# Mutating a minibinder against a response regulator receiver domain

The target's very first residue, a methionine, lay inside the binding site, close to both a strand and a helix of the starting design. The target was a response regulator receiver domain-containing protein from Flavisolibacter ginsengisoli, and the design was an 88-residue minibinder.

Target sequence: MNYLLQTIFEKEYRFVPVADVFQATHQLRINKQIGALIVDVDFQPQQSWELIQHIKSSRLFKIPVIVLATENNDSVKQKSYEFELDEIFFKPFNPVDLIAAIKNLTSETMLSNV

Starting design: DALDLLSRYLYPRVFVGAGGNGPVIQYYQYPSSLEEAIEELRTDATSFLRFAASLRREGDREESRFYFREALRVLREARRLARELAAQ

Predicted complex (target, then binder):
Amino acid sequence: MNYLLQTIFEKEYRFVPVADVFQATHQLRINKQIGALIVDVDFQPQQSWELIQHIKSSRLFKIPVIVLATENNDSVKQKSYEFELDEIFFKPFNPVDLIAAIKNLTSETMLSNV
Amino acid sequence: DALDLLSRYLYPRVFVGAGGNGPVIQYYQYPSSLEEAIEELRTDATSFLRFAASLRREGDREESRFYFREALRVLREARRLARELAAQ
């Protein structure tokens, strides 16, 4: 997944890949230019959903959250409903759809000022 | 090459930078086994193939061919890891 995203987006976006909740939270605190969070929940889903809950419940972070998951199982369906996710994509997905979602969620601020 | 590709799937990396279109955080958990790495590579290859097909339909033949080659590269690495797993 990390290679896929970097390969498709490296011309237009700079990704900050992080390996755990502490790294993600730290990057969000020190880099106010971060416009979105992409969370792959397939590996260590408890930690991934804890990060999502932290971001969604916090008034300090007002960024869109995009979730990537391998299968639309009952756990993912329940959490998607509970957290009111901005976007969710099931692997394998078509990157055209992810590109459109990121553009809509991240570039709207700049478009509103032009 | 194969070591660079594998390192991107097996090691977390932090990239910090500002682009013209704004930075995006990717929260990534790396695979804990060869089986998981192989499955992730195969899943990524399918996404590359779908992207290549969409680009071809829109007339972007050169970019379509690039992502088709990326799908093949990722599948070759998955095959290499599958052989390594079978040898265990």
């Amino acid at each position: 997944m990390n290679y896929l995203l970097q390969t498709i987006f490296e011309k237009e976006y700079r990704f900050v890949p992080v390996a755990d909740v502490f790294q993600a939270t730290h990057q969000l605190r020190i880099n106010k230019q971060i416009g979105a969070l992409i969370v792959d929940v397939d590996f260590q889903p408890q930690q991934s959903w804890e990060l999502i809950q932290h971001i969604k419940s916090s008034r300090l972070f007002k960024i869109p959250v995009i979730v990537l998951a391998t299968e639309n199982n009952d756990s993912v369906k329940q959490k998607s409903y509970e957290f009111e996710l901005d976007e969710i994509f099931f692997k394998p997905f078509n990157p055209v759809d992810l590109i459109a979602a990121i553009k809509n969620l991240t570039s709207e601020t700049m478009l509103s000022n032009v | 090459d194969a070591l660079d590709l594998l390192s991107r799937y097996l090691y977390p990396r932090v990239f910090v930078g500002a682009g013209g279109n704004g930075p995006v955080i990717q929260y990534y958990q790396y695979p804990s086994s060869l089986e998981e790495a192989i499955e992730e590579l195969r899943t990524d290859a399918t996404s590359f193939l779908r992207f290549a097909a969409s680009l071809r339909r829109e007339g972007d033949r050169e970019e379509s061919r690039f992502y088709f080659r990326e799908a093949l590269r990722v599948l070759r690495e998955a095959r290499r890891l599958a052989r390594e797993l079978a040898a265990q």

All structures and binding effects here were computed predictions, not measurements, and may be mistaken.

Binder residues 23–28 formed a strand that ran between two target strands, hydrogen bonding to their backbones. The binder's second and third helices covered the target's N-terminal helix and the region from K91 to I99. Each candidate was made from the running best and compared with it, and its mutations were carried forward only if it did better.

## Candidate 1: P23D

P23D was predicted to weaken binding severely. At the start of the binder strand, the proline had rested against target Q33 and I34 and shared a backbone hydrogen bond with G35. Aspartate replaced a rigid ring with a charged side chain, but no reliable complex emerged to show what went wrong.

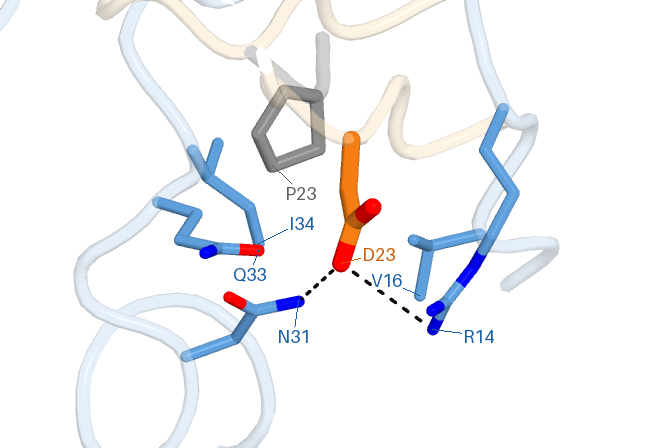
P23D near target R14, V16, N31, Q33 and I34, with the old side chain gray, the new one orange and target residues blue. The close-ups each come from a single predicted structure, whose polar contacts are dashed; a bond that most other predictions lack is treated as absent in the text.

## Candidate 2: R13F/I25Y/Y28S

R13F/I25Y/Y28S was a far poorer predicted binder. Loop residue R13 had only grazed the target, whereas strand residues I25 and Y28 had leaned on target Q27, L28, I34 and L37, and on M1 and N2, respectively. Enlarging one and shrinking the other may have spoiled the strand's fit, though no convincing pose was found.

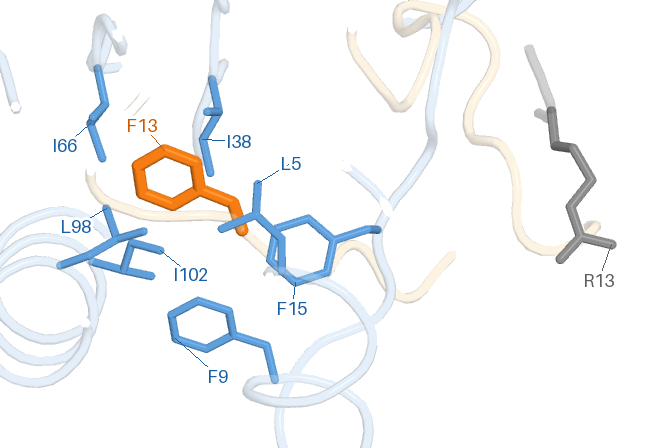
R13F laid onto the earlier pose, near target L5, F9, F15 and I38.

## Candidate 3: V24I

V24I left predicted binding about the same. In the strand, valine had contacted target Y13, F15, A36 and I38 and formed backbone hydrogen bonds with R14 and V16. Isoleucine, one carbon larger, held no consistent target contact, so the contacts did not explain the unchanged result.

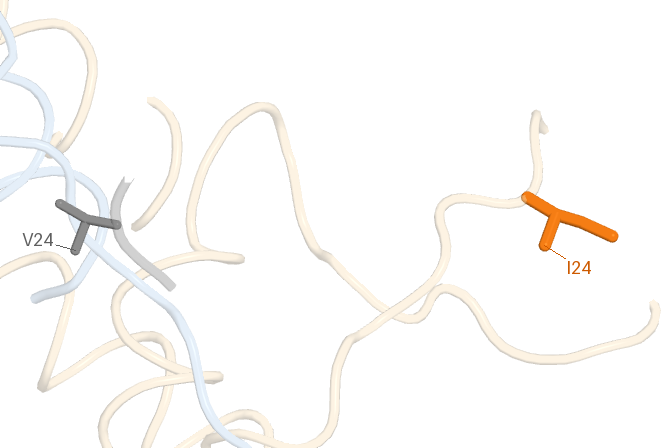
V24I, with the old binder laid onto the new pose and no target residue close enough to draw.

## Candidate 4: V14W/N21K/P23S

V14W/N21K/P23S made little difference to predicted binding. In the binder loop, W14 gained packing against target V18 and A19 and a backbone hydrogen bond with V18, while K21 gave up the asparagine's contact with target Y13. S23 added hydrogen bonds to the target's Q33 backbone. Gains and losses may have cancelled.

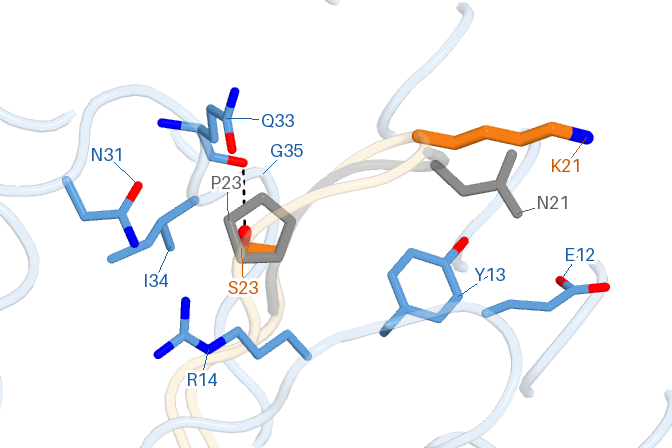
P23S and N21K beside target E12, Y13, R14, Q33, I34 and G35.

## Candidate 5: P31G/F51H

P31G/F51H was predicted to diminish binding greatly. F51, on the second helix, had covered a hydrophobic patch of target I8, P95, V96 and I99, while loop residue P31 had only brushed target F43. The model found no dependable pose. Polar histidine may have suited the patch badly, or glycine may have loosened the loop.

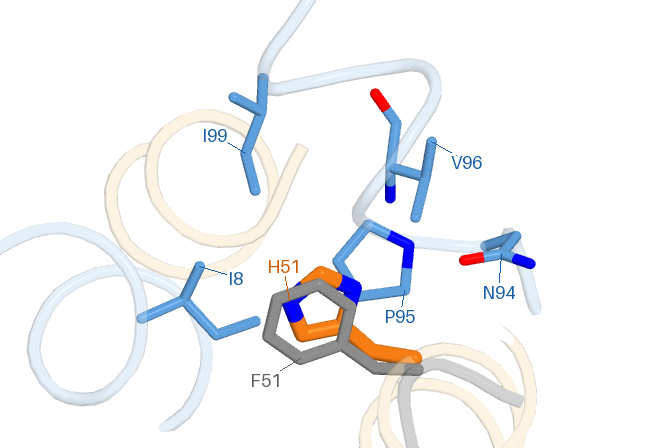
F51H laid onto the earlier pose, facing target I8, P95, V96 and I99.

## Candidate 6: A18Y

A18Y gave a much poorer predicted binder. The alanine, in the loop before the strand, had scarcely reached target R14, and the variant could not be placed with confidence. Since there was little contact to lose, a bulky side chain may have disturbed the loop itself.

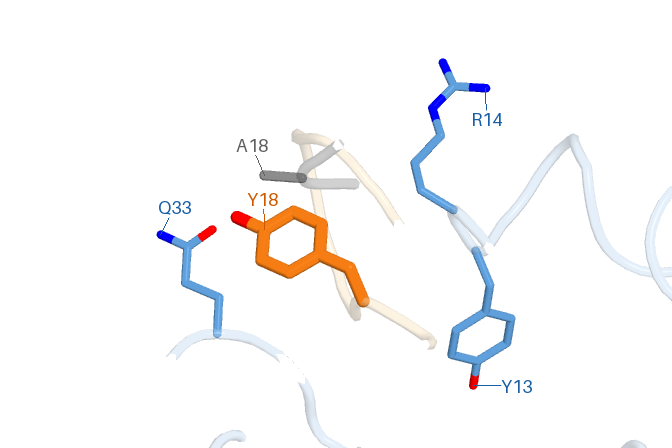
A18Y laid onto the earlier pose, near target Y13, R14 and Q33.

## Candidate 7: L5Q/A18L/Y28F

L5Q/A18L/Y28F was predicted to weaken binding sharply. L5, in the binder's first helix, had made no lasting target contact. Y28F removed a hydroxyl from the ring beside target M1 and N2, and A18L again enlarged the loop alanine. With no reliable pose, the three effects could not be separated.

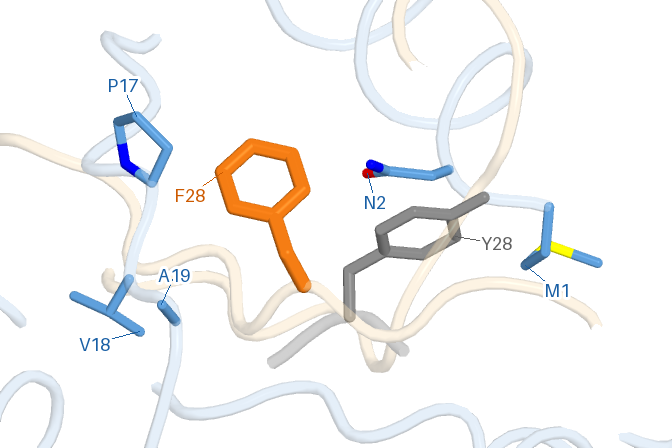
Y28F beside target M1, N2, P17, V18 and A19.

## Candidate 8: A18I/E70L

With A18I/E70L, predicted binding diminished steeply. E70, on the third helix, had hydrogen bonded to target Y3, which a leucine side chain cannot do. No credible complex formed. This was also another poor result with a larger residue at binder position 18, although only A18Y had tested that position alone.

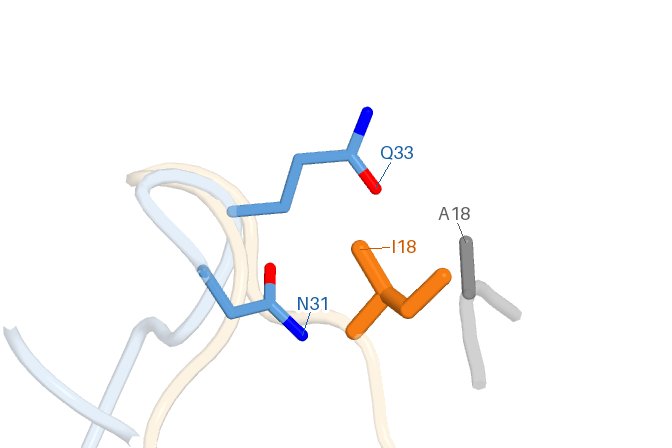
A18I laid onto the earlier pose, near target N31 and Q33.

## Candidate 9: P23D/Y27L/Q29H

P23D/Y27L/Q29H was a far poorer predicted binder. Strand residue Y27 had reached target V18, A19, D20, V39, S48 and L51, and neighbouring Q29 had hydrogen bonded to the target's A19 backbone. Leucine may have been too short to replace the ring, but the pose was uncertain, and P23D alone had already fared badly in this background.

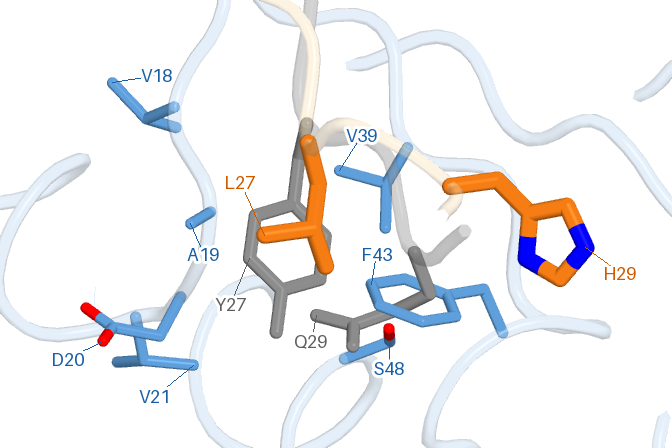
Y27L and Q29H among target V18, A19, D20, V39, F43 and S48.

## Candidate 10: F48W

F48W was predicted to diminish binding drastically. On the second helix, the phenylalanine had nestled against target Y3, L4, T7 and I8. Tryptophan is also aromatic, yet it yielded no trustworthy pose, suggesting that its larger ring did not fit against the target helix.

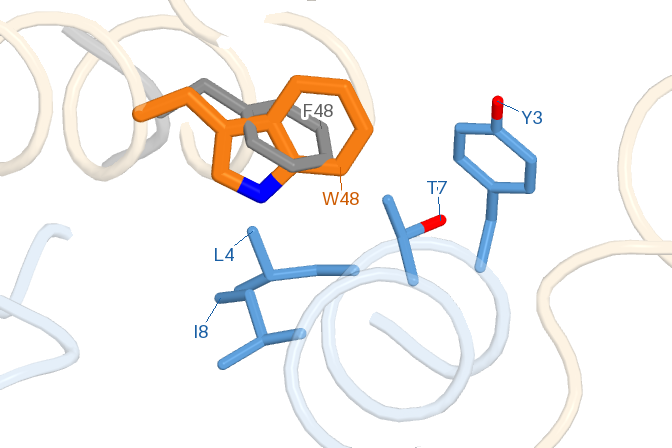
F48W laid onto the earlier pose, against target Y3, L4, T7 and I8.

## Candidate 11: Y30L

Y30L was predicted to weaken binding greatly. The tyrosine, just past the strand, had made only glancing contact with target F43, and the variant had no dependable pose. So slight a contact did not explain the loss; the ring may have supported the binder's own fold.

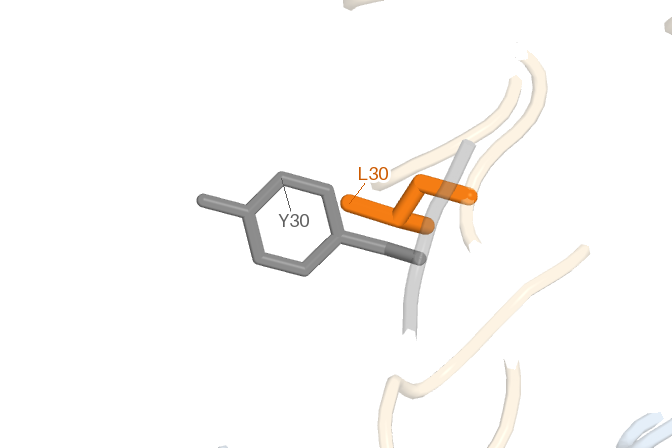
Y30L, with no target residue close enough to draw.

## Candidate 12: G19D/E63S

G19D/E63S made a much poorer predicted binder. Loop residue G19 had lain at the fringe of target R14, and E63, on the third helix, had formed a salt bridge with target K11. Serine removed that charge, and aspartate may have restricted a backbone that needed glycine's freedom. No reliable complex was available to distinguish these explanations.

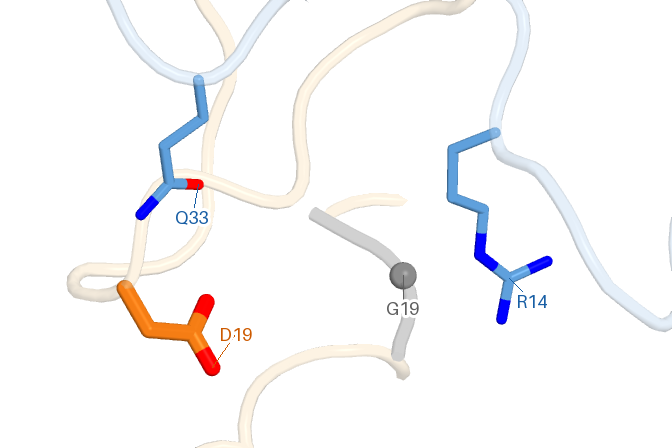
G19D laid onto the earlier pose, near target R14 and Q33.

## Candidate 13: V16S/V24I/I25A

V16S/V24I/I25A was predicted to boost binding and became the running best. I24 kept the valine's contacts and extended to target I102. A25 lost target Q27 and L28 but retained I34, L37 and the backbone hydrogen bonds with A36 and I38. Loop residue S16 stayed peripheral, and binder E63 lost its salt bridge.

A small side chain at position 25 may have let the strand settle while isoleucine filled the hydrophobic space on its other face. V24I alone had been neutral, however, and neither companion was tested separately.

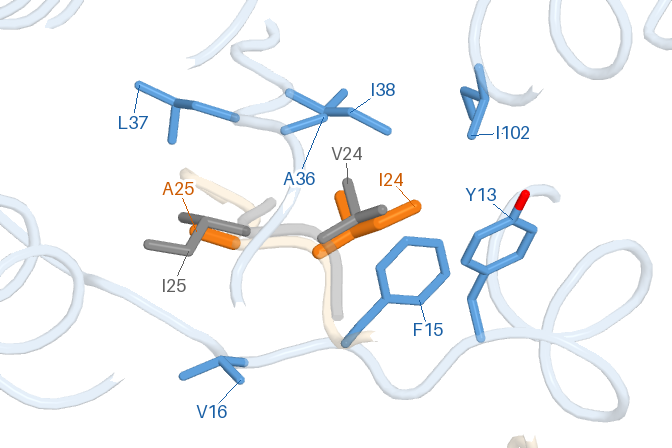
V24I and I25A among target Y13, F15, A36, L37, I38 and I102.

## Candidate 14: F51I/E70A

F51I/E70A was predicted to weaken binding severely. It removed both the ring over target I8, P95, V96 and I99 and the hydrogen bond to target Y3, leaving no convincing pose. Like histidine earlier, isoleucine may have covered that patch less well than phenylalanine, though both came with another mutation.

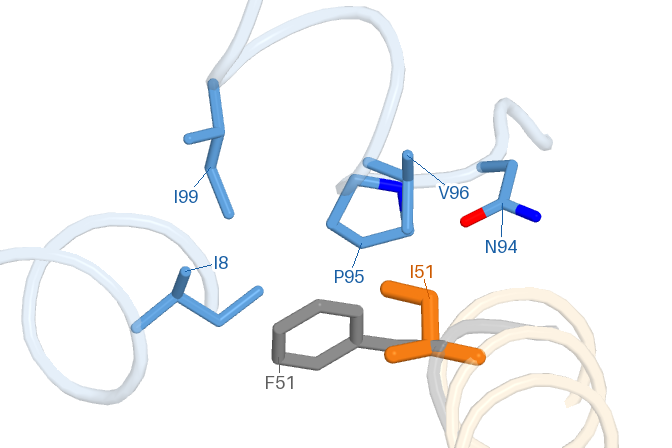
F51I laid onto the earlier pose, facing target I8, P95, V96 and I99.

## Candidate 15: Y11W/Q26V

Y11W/Q26V left predicted binding essentially unchanged. In the loop, W11 kept target N2 but lost Y3. In the strand, V26 traded the glutamine's hydrogen bond to target N2 and contact with L5 for packing against F15. Its backbone bonds to target V16 and V18 survived, which may explain the tolerance.

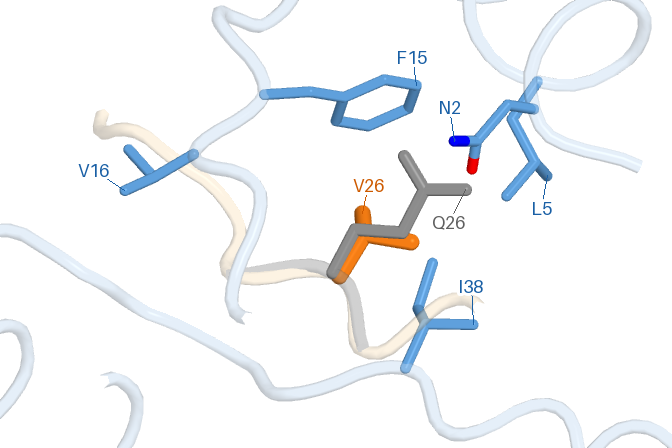
Q26V near target N2, L5, F15, V16 and I38.

## Candidate 16: S16V/I24V/R50W

S16V/I24V/R50W was a far poorer predicted binder. Two mutations restored starting residues, shortening the side chain that had reached target I102. The third replaced R50, on the second helix, which had hydrogen bonded to the target's P92 backbone and lain against N94. Tryptophan may have been unable to reproduce that bond, but the pose was uncertain and the reversions could also have mattered.

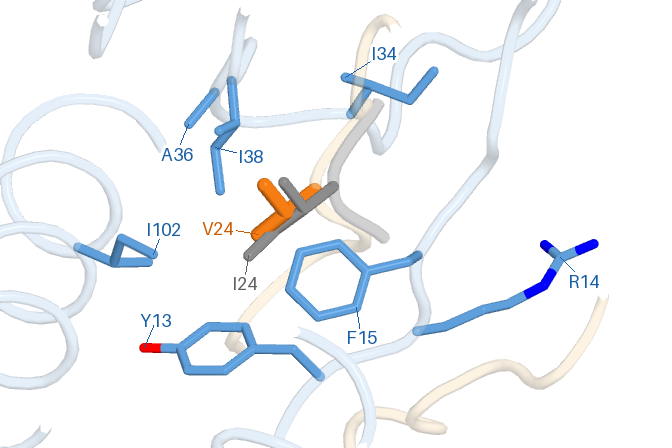
I24V among target Y13, F15, A36, I38 and I102.

## Candidate 17: P23H/P31I

P23H/P31I was predicted to diminish binding greatly. In the running best, P23 had contacted target R14, Q33 and I34, and P31 had rested on target F43. Larger, less constrained residues at both ends of the strand may have upset its placement, though no reliable complex showed this.

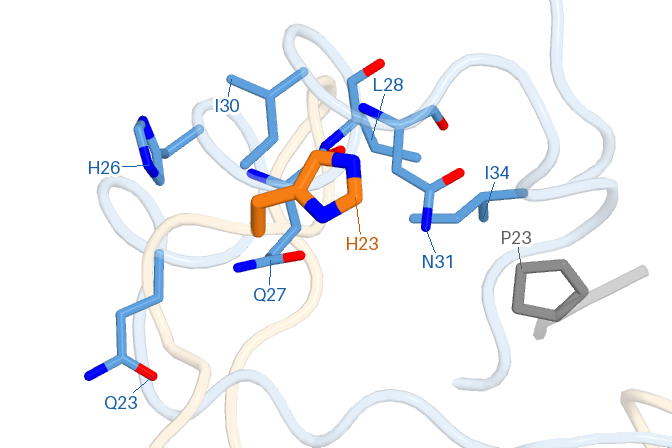
P23H laid onto the earlier pose, near target Q27, L28, N31 and I34.

## Candidate 18: P23D

P23D was predicted to strengthen binding and became the running best. Aspartate kept the proline's contacts, reached target V16 and added a salt bridge with R14, a hydrogen bond to N31 and a backbone hydrogen bond with Q33. Its charge suited the arginine, and unlike proline it had a backbone NH to offer. Binder G22 also gained a backbone bond with target R14, although a few contacts elsewhere were lost.

The same mutation had done badly in the starting design. Its effect therefore depended on the V16S/V24I/I25A background, which perhaps positioned the strand to use these partners.

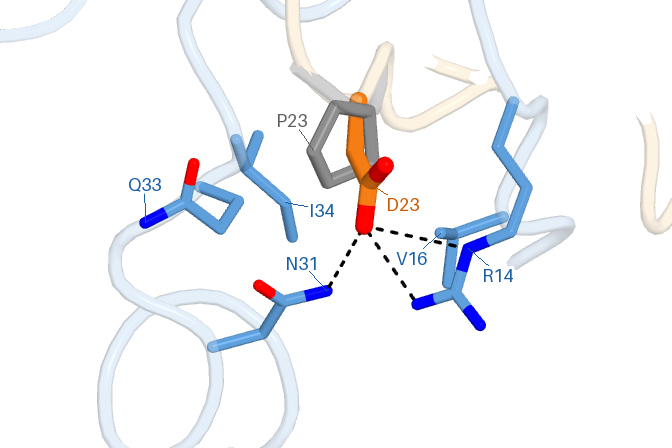
P23D beside target R14, V16, N31, Q33 and I34.

## Candidate 19: Y11A/Q26H

Y11A/Q26H was a better predicted binder and became the running best. H26 kept the glutamine's hydrogen bond to target N2, its contact with F15 and its backbone pairing, and added packing against M1, L5 and I38. Binder position 11 remained marginal, while I24 exchanged target F15 and I102 for F9. A ring that can both pack and hydrogen bond plausibly suited this mixed pocket, but Y11A may have contributed.

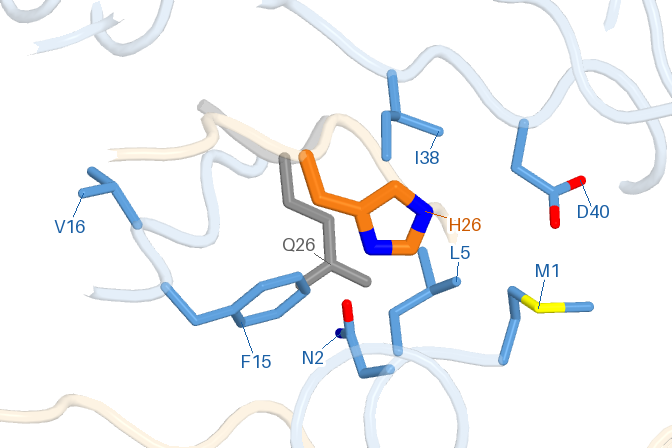
Q26H among target M1, N2, L5, F15, V16 and I38.

## The resulting design

The best design overall carried Y11A/V16S/P23D/V24I/I25A/Q26H. It was a far better predicted binder than the start, with a confidently modelled interface.

Final sequence: DALDLLSRYLAPRVFSGAGGNGDIAHYYQYPSSLEEAIEELRTDATSFLRFAASLRREGDREESRFYFREALRVLREARRLARELAAQ

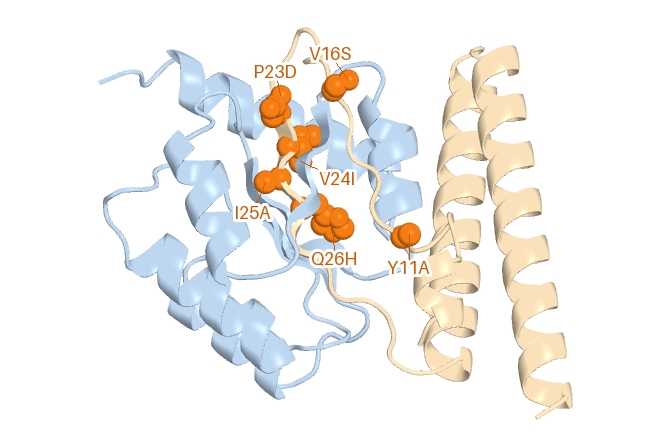
The final complex, with the target pale blue, the binder pale orange and side chains that differ from the start as orange spheres.

## What this target wants from a binder

The predictions favored a strand paired with target R14–V18 on one edge and Q33–D40 on the other. Along it, the best combination had aspartate at binder position 23 near target N31 and R14, although the salt bridge was absent from the final model. Hydrophobic isoleucine followed at 24, small alanine at 25, histidine at 26 for packing and hydrogen bonding, and the original tyrosines at 27 and 28.

On the helices, the predictions favored retaining binder F48 against the target's N-terminal helix and F51 over target I8, P95, V96 and I99. Binder R50 and E70 supplied hydrogen bonds to target P92 and Y3. Of these four, only F48 was mutated alone.

The predictions argued against bulk at binder position 18, tryptophan at 48, leucine at 30, and aspartate at 23 in the otherwise unchanged starting design. Even residues with little target contact could matter, and a mutation's predicted value could reverse when the sequence around it changed.